Editing a minibinder against a PINc protein

The target is the nucleotide binding protein PINc from Methanomicrobiaceae, possibly one domain of it: MAPDRNGNPGRIKVIFDANALMIPGQFGVDIFSEIEGVLGSYEPLTLEDVLSELKGISTGKGRDSSAARVGIMLSKRCRVVSGPYSGLTVDDRIISYAEFCGGIVATNDRGLKERLLDKNIDVITLRKQKTFEIIKA

The starting binder is a 79-residue helical design: SEEEENRLYLKRAAVISRLIIALYKELGAENALEHVRNLIEDREAESDEPGPGLKALLSTFKSLESILEEIFAADQAAQ

Structure prediction before any mutation:
């Protein structure tokens, strides 16, 4: 379902999980620019729960914490949503929101990718640190 | 081809420079420096004999590191 507000046709919606927002810090890649190259104009989205996850990672030490701090900075380029969605885990809520808005999910998490494809939700992923590709369900 | 690879790395070097500058502005020189150092370490670990494109990317990162080190040192001296 892709709700349109007052006859306002939406751009393609891309929902970023925490893993995807850490890619720029991990690999030196502007994920937003790369996805635009694949899709054209799109609306970048993420969940409040994803930000909370990044904030938890960002307080530690090491490379993941550094990448998470970059991810939090980059989340400012996304529209942050708090619903409607359901589920107990962040992954559940990402899937729920993607179903609600008809969006595509950007992630490199293998488990989340498999769950999304099982639900006929397209996935954008970074393959082997080189190119972003759309995996159609 | 070597020309296509070099062009890719130069394009990414320009994009990452803007990202690192934004990181410096948002989170300060220490965080930006930490990040650049991690990128250098990771890229150096990818190959014992980097090709020209990777060498150009590494040179860009090391230039950014030097600039950020000067900024960080100046910030510390001003406190």
């Amino acid at each position: 379902m892709a709700p349109d507000r007052n006859g306002n046709p939406g751009r393609i919606k891309v929902i970023f999980d925490a893993n995807a927002l850490m890619i720029p810090g991990q690999f030196g890649v502007d994920i937003f620019s790369e996805i635009e190259g694949v899709l054209g104009s799109y609306e970048p989205l993420t969940l409040e729960d994803v930000l909370s996850e990044l904030k938890g990672i960002s307080t530690g030490k090491g490379r993941d914490s550094s990448a998470a701090r970059v991810g939090i900075m980059l989340s400012k380029r996304c529209r942050v949503v708090s619903g409607p969605y359901s589920g107990l885990t962040v992954d559940d809520r990402i899937i729920s929101y993607a179903e609600f808005c008809g969006g595509i999910v950007a992630t490199n998490d293998r488990g989340l990718k498999e769950r999304l494809l099982d639900k006929n939700i397209d996935v954008i992923t970074l393959r082997k640190q080189k190119t972003f590709e759309i995996i159609k369900a | 081809s070597e020309e296509e690879e070099n062009r890719l790395y130069l394009k990414r070097a320009a994009v990452i420079s803007r990202l690192i500058i934004a990181l410096y502005k948002e989170l300060g020189a220490e965080n930006a420096l930490e990040h650049v150092r991690n990128l250098i370490e990771d890229r150096e670990a990818e190959s014992d004999e980097p090709g020209p494109g990777l060498k150009a990317l590494l040179s860009t990162f090391k230039s950014l590191e030097s600039i950020l080190e000067e900024i960080f040192a100046a910030d510390q001296a001003a406190q």

The site has two main parts. One stretch of the target, P24 to D30, runs from a helix into a loop, with Q129 and K130 nearby. The other is a helix carrying R63, S66, R69, V70, M73, L74 and K76, preceded by a loop at K61 and G62. The binder meets them with its first two helices.

All structures here are computed, and changes in binding reflect a prediction model's assessment of each interface, not measurements. Each step edits the best binder so far, called the parent.

1. R12→Y/L19→T/E26→D. Binder R12 hydrogen-bonds to the backbone of target K130, L19 grazes target P24, M73 and L74, and E26 touches target M73 and forms a salt bridge with K76. Predicted affinity for this variant goes down. The model cannot place it reliably, so the loss can't be traced to one edit.

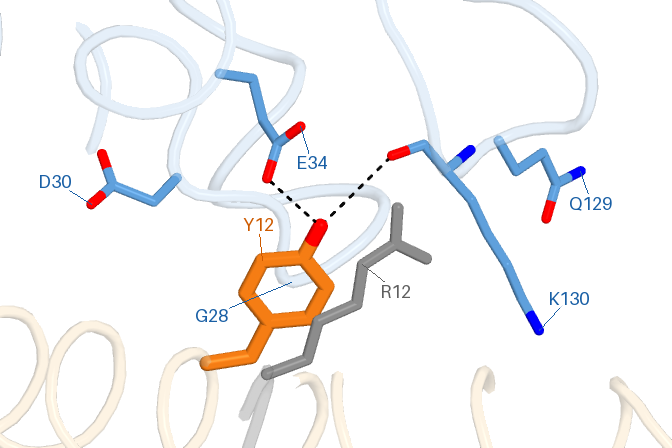
R12→Y near target G28, D30, Q129 and K130, with the old side chain gray, the new one orange and target residues blue. Each close-up shows one of several predicted models, with close polar atoms joined by dashes; a bond that most other predictions lack is treated as absent in the text.

2. L27→I. The leucine rests against target R69. With L27→I, the binder is predicted to hold the target about as firmly. Its pose is uncertain, so isoleucine's contacts are unknown, and the parent stays.

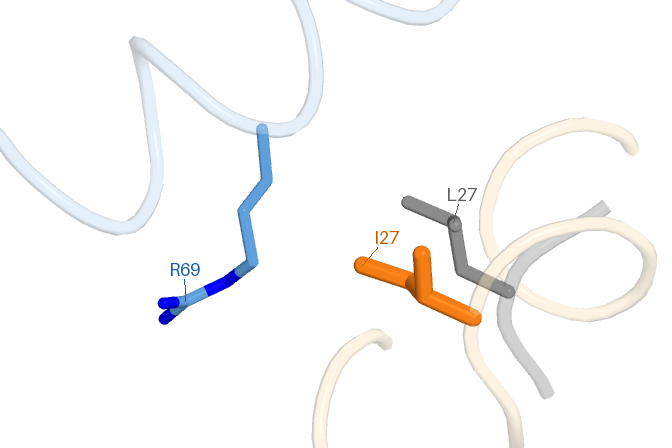
L27→I beside target R69.

3. I16→L/N38→H/E70→K. Binder I16 lies on target G28, N38 brushes target R63 and S66, and E70, in the third helix, has no stable contact. Benchmarked against the parent, this variant ranks far higher for predicted binding and replaces it. L16 covers target G25, F27 and G28, H38 lies against target G62 and R63, and K70 stays out of contact. Binder R12 and V15 also settle on G28, and K11 pairs with target E34. Glycines leave backbone exposed, so covering them closely plausibly helps, though no edit is tested alone.

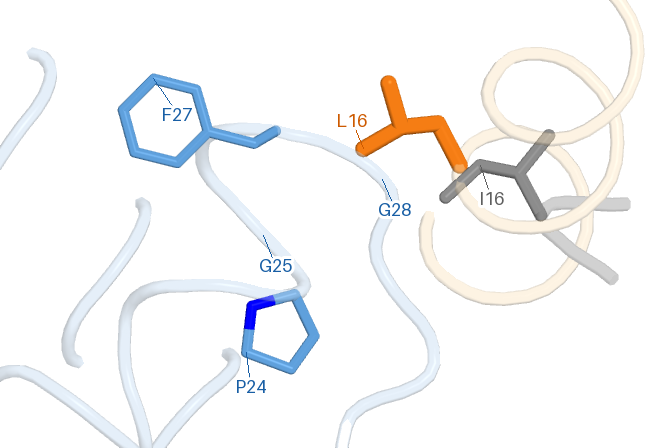
I16→L with target P24, G25, F27 and G28.

4. L19→F. The leucine now sits on target P24 and V70. Predicted affinity falls sharply, and no dependable pose emerges. A rigid ring may be hard to accommodate with these particular neighbors.

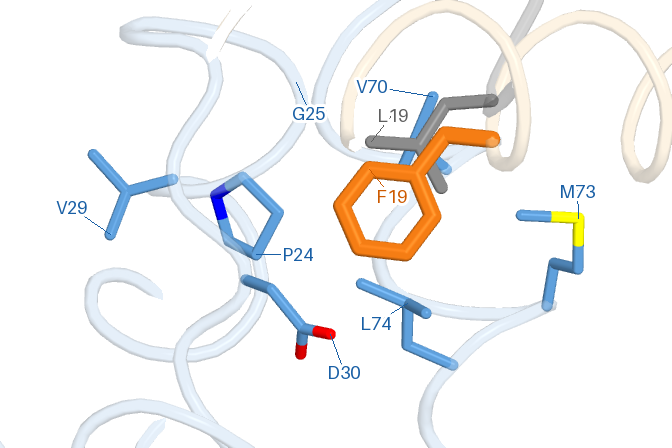
L19→F among target P24, G25, V70, M73 and L74.

5. L8→E/R12→W/E41→Y. Binder L8 touches target K130. R12 lies over target G28 and V29 and hydrogen-bonds to the Q129 and K130 backbone, while E41 pairs with target R63. With these edits, the modelled hold is much weaker and the pose unresolved. Losing arginine's hydrogen-bond donors or glutamate's charge could each contribute.

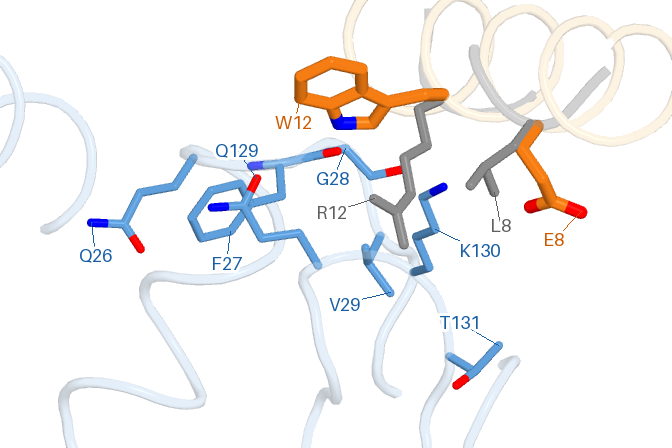
R12→W and L8→E, overlaid on the parent's pose, near target G28, V29, Q129 and K130.

6. N31→Y/H35→Y. Binder N31 only skims target R69. H35 contacts target G25, S66 and V70, hydrogen-bonding to S66 and the G25 backbone. Against the parent, the pair ranks higher for predicted binding and is kept. Y31 packs along R69, and Y35 retains histidine's contacts except the S66 hydrogen bond. Broader side chains may cover this helix better, outweighing a few contacts lost by binder R12, L16 and E26.

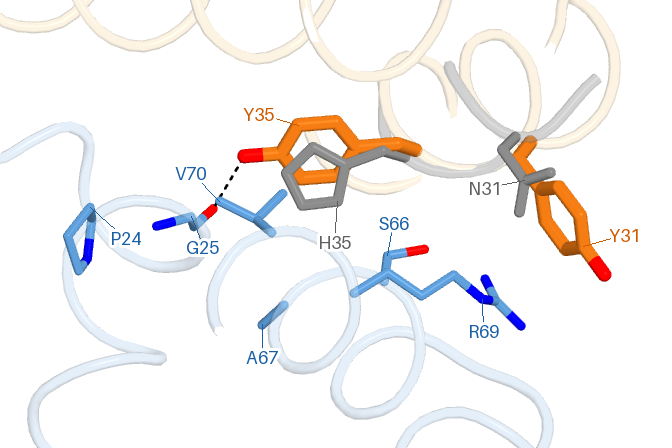
H35→Y and N31→Y with target G25, S66, R69 and V70.

7. L19→W/E41→G/D42→E. Binder L19 sits on target P24 and V70, and both acids pair with target R63. Predicted affinity goes down. W19 additionally reaches target L74, E42 keeps its salt bridge, and binder R18 gains one with target D30, but G41 loses contact. Dropping an acid and putting flexible glycine in a helix may outweigh the gains.

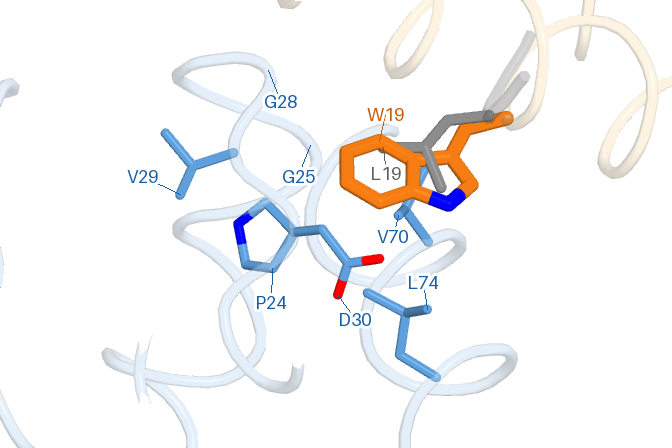
L19→W among target P24, V70 and L74.

8. R12→H/L19→V/D42→T. Binder R12 bonds to the backbone of target Q129, L19 meets target P24 and V70, and D42 pairs with target R63. This binder is predicted to hold on far less firmly, and has no trustworthy pose. Shorter side chains at 12 and 19 and a lost charge at 42 are all possible causes.

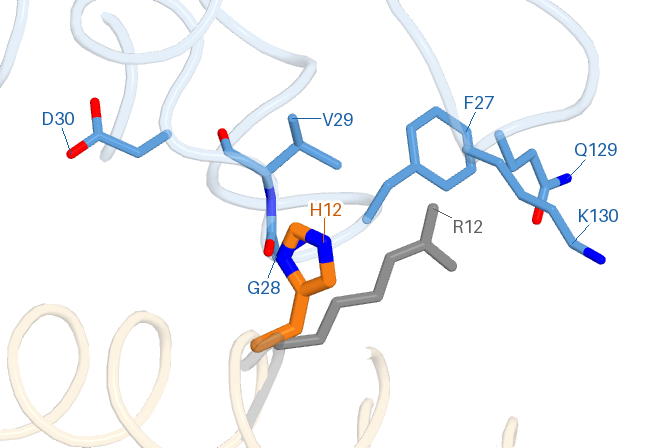
R12→H, overlaid on the parent's pose, near target F27, G28, Q129 and K130.

9. R12→V/L16→F/E34→R. Binder R12 bonds to target Q129, L16 covers target G25 and G28, and binder E34 pairs with target R69. The variant ranks below the parent for predicted binding. V12 merely grazes target F27 and G28, F16 shifts onto target Q26, F27 and G28, and R34 makes no lasting contact. Valine cannot donate a side-chain hydrogen bond, and arginine at 34 probably suits this positive patch poorly.

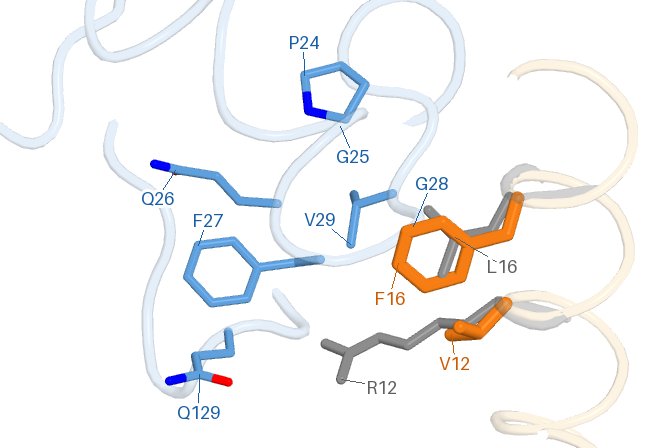
L16→F and R12→V with target Q26, F27, G28 and Q129.

10. R12→H/E26→D. Binder R12 bonds to the backbone of target Q129, and E26 pairs with target K76. Predicted affinity drops steeply, and the model finds no convincing pose. Both replacements are shorter, so either might fall short of its partner.

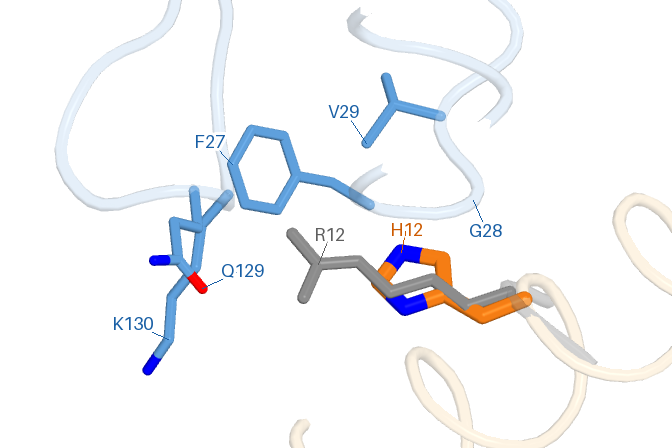
R12→H, overlaid on the parent's pose, near target G28, V29 and Q129.

11. Y31→D/Y35→M/E41→L. Binder Y31 lies along target R69, Y35 spans target G25, S66 and V70, and E41 pairs with target R63. With these edits, the predicted hold is far weaker. D31 touches R69 without a salt bridge, M35 keeps only V70, and L41 loses contact. The missing hydrogen bond to G25 and salt bridge to R63 are likely costs.

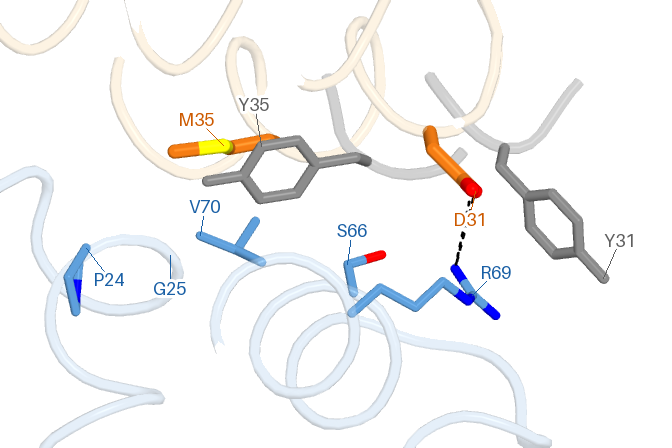
Y35→M and Y31→D with target G25, S66, R69 and V70.

12. Y31→F. The tyrosine packs against target R69. Benchmarked against the parent, the variant ranks far lower for predicted binding, with no reliable pose. Only a hydroxyl is removed, and it had no identified hydrogen bond to the target, so the contacts don't explain this.

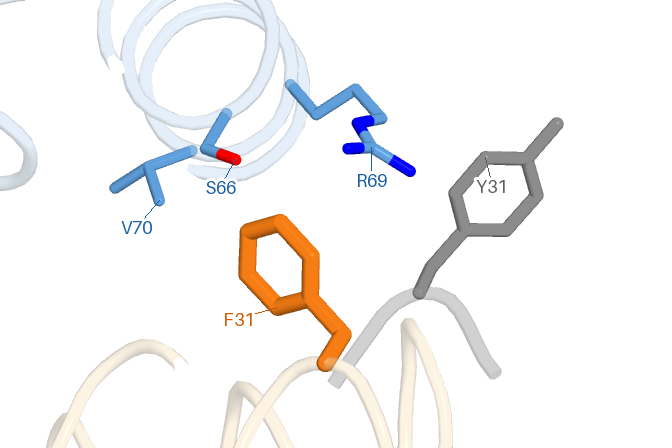
Y31→F near target S66, R69 and V70.

13. A22→G. The alanine touches target M73. Predicted affinity goes up, making this the new parent. G22 has little contact with M73, while binder E26 regains its packing there. Glycine usually destabilizes helices, but removing the methyl may let the methionine settle more comfortably.

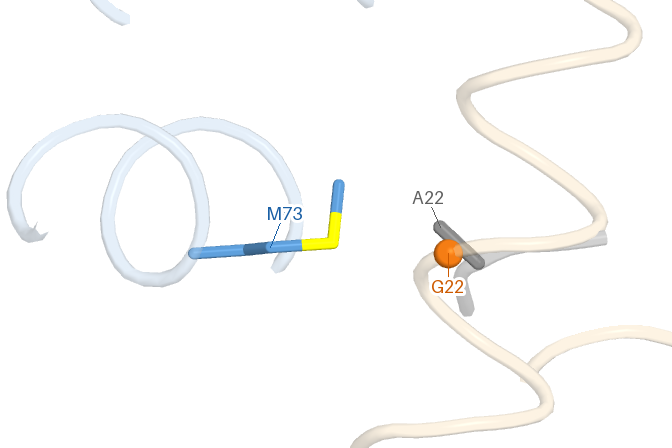
A22→G beside target M73.

14. Y31→I. The tyrosine still lies along target R69. With Y31→I, the binder is predicted to hold about as firmly, and the parent stays. I31 also packs on R69, and binder L23 picks up target M73. Neither ring nor hydroxyl seems essential in this parent, which leaves step 12 unexplained.

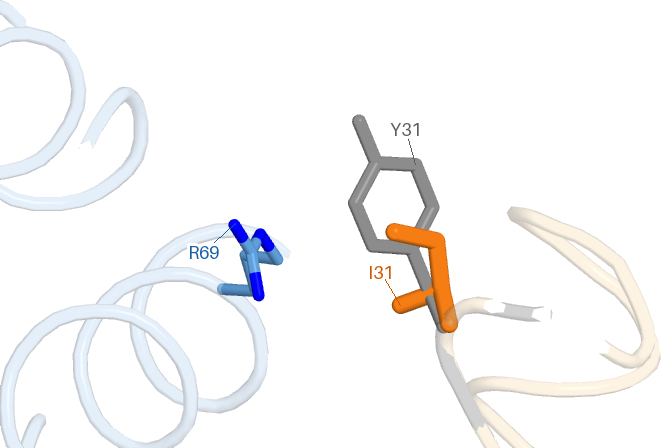
Y31→I beside target R69.

15. L19→N/L27→E. Binder L19 contacts target P24, V70 and L74, and L27 rests on target R69. The pair ranks lower than the parent for predicted binding. N19 hydrogen-bonds to the P24 backbone and keeps V70 but loses L74. E27 touches R69 without a salt bridge, and binder E34 loses its own. New polar contacts, including binder E30 with target K61, apparently don't compensate.

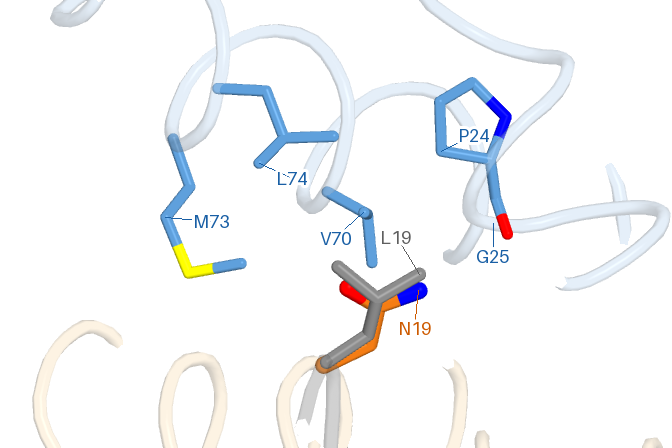
L19→N among target P24, V70 and L74.

16. L19→G. The leucine fills the space by target P24, V70 and L74. Predicted affinity goes down sharply. G19 loses all three and only brushes target M73, probably leaving a hollow over this hydrophobic patch.

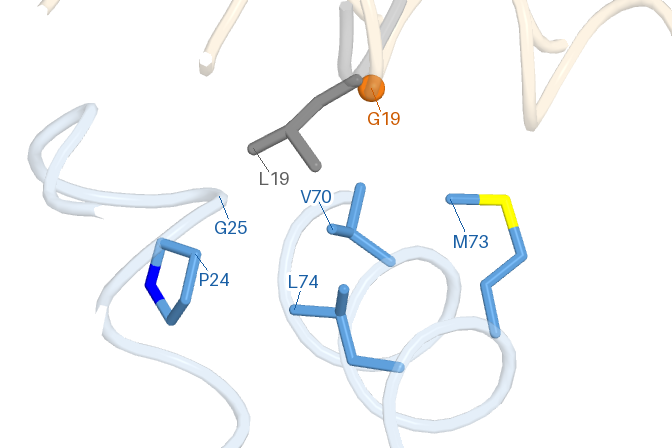
L19→G among target P24, V70, M73 and L74.

17. V15→N. The valine lies across target G28, V29 and D30. With V15→N, the computed hold is much weaker and the pose uncertain. Burying a polar amide against this loop may cost more in lost water contacts than it returns.

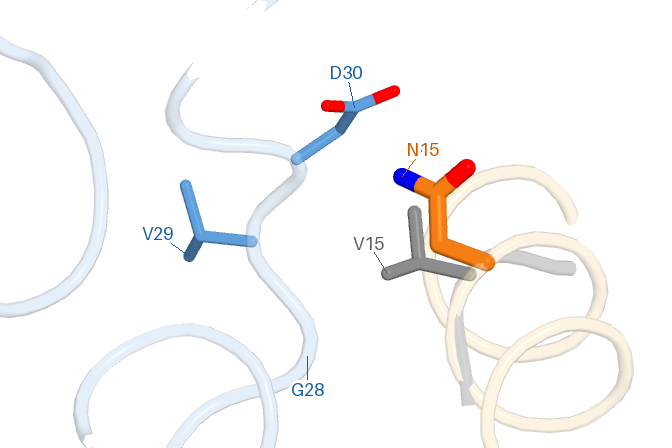
V15→N, overlaid on the parent's pose, by target G28, V29 and D30.

18. L19→F/L23→T. Binder L19 contacts target P24, V70 and L74, and L23 meets target R69 and V70. The pair ranks about level with the parent for predicted binding and is not kept. F19 retains those contacts and adds target G25, while T23 hardly reaches the target. Smaller neighbors, T23 and the inherited G22, may give the ring room it lacked in step 4.

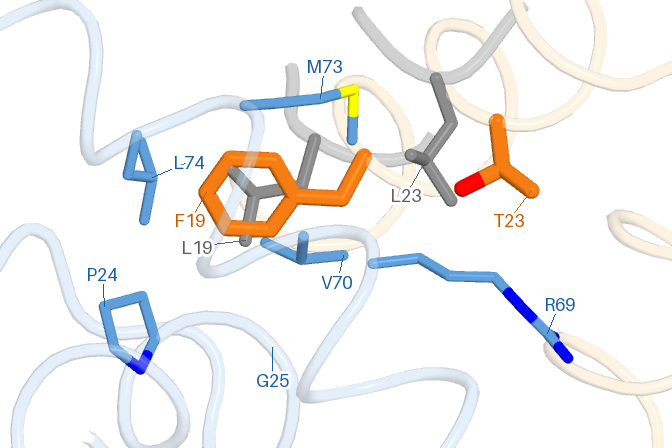
L19→F and L23→T with target P24, G25, R69, V70 and L74.

19. L27→D/E34→D/L57→A. Binder L27 rests on target R69, binder E34 pairs with that arginine, and L57, in the third helix, has no stable target contact. Predicted affinity goes up, and the edits are kept. D27 takes over the R69 salt bridge, D34 touches target K61 and hydrogen-bonds to the G62 backbone, and A57 remains out of contact. Binder E30 also pairs with K61. The acids seem better spread across the positive patch, though no single edit can be credited.

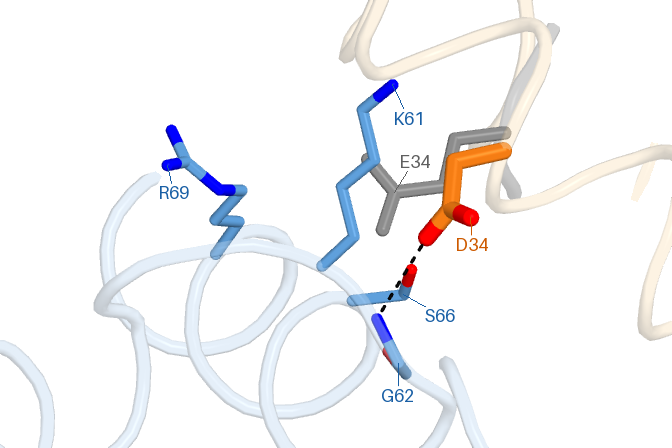
E34→D with target K61, G62, S66 and R69.

The best design carries the edits from steps 3, 6, 13 and 19. It has a confidently modelled interface and far better predicted binding than the start: SEEEENRLYLKRAAVLSRLIIGLYKEDGAEYALDYVRHLIEDREAESDEPGPGLKAALSTFKSLESILEKIFAADQAAQ

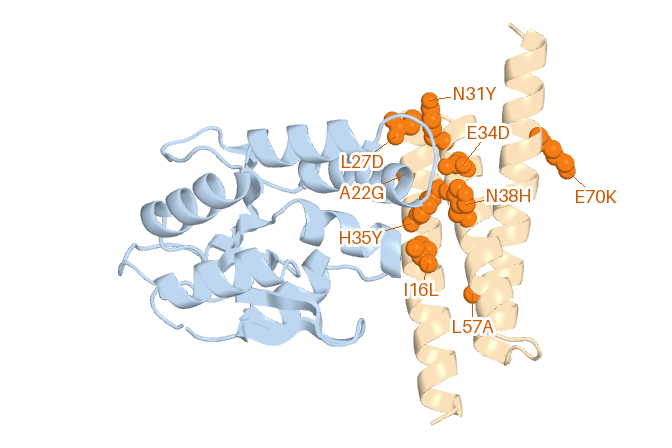
The final complex, with the target pale blue, the binder pale orange and side chains that differ from the start as orange spheres.

What does this target want? The predictions favor a nonpolar center: binder V15 and L16 over target G28, L19 on target P24 and V70, and L23 on target R69 and V70. Tyrosine at 35 combines packing with a hydrogen bond to the backbone of target G25. Position 31 takes tyrosine or isoleucine against target R69, and glycine beats alanine at 22, beside target M73.

Around that center, they favor acids facing the target's positive residues: binder E26 for K76, D27 for R69, E30 and D34 near K61, and E41 and D42 for R63, with binder H38 packed alongside. At the other edge, binder K11 pairs with target E34, and R12 bonds to the backbone of target F27 and Q129. Every variant replacing R12 or E41 fares worse, though always with other edits present.

The predictions argue most directly against asparagine at 15, glycine at 19, phenylalanine at 31, and phenylalanine at 19 without smaller neighbors. Evidence from combined edits also cautions against small or polar residues at 19, a shorter acid at 26 and a positive charge at 34.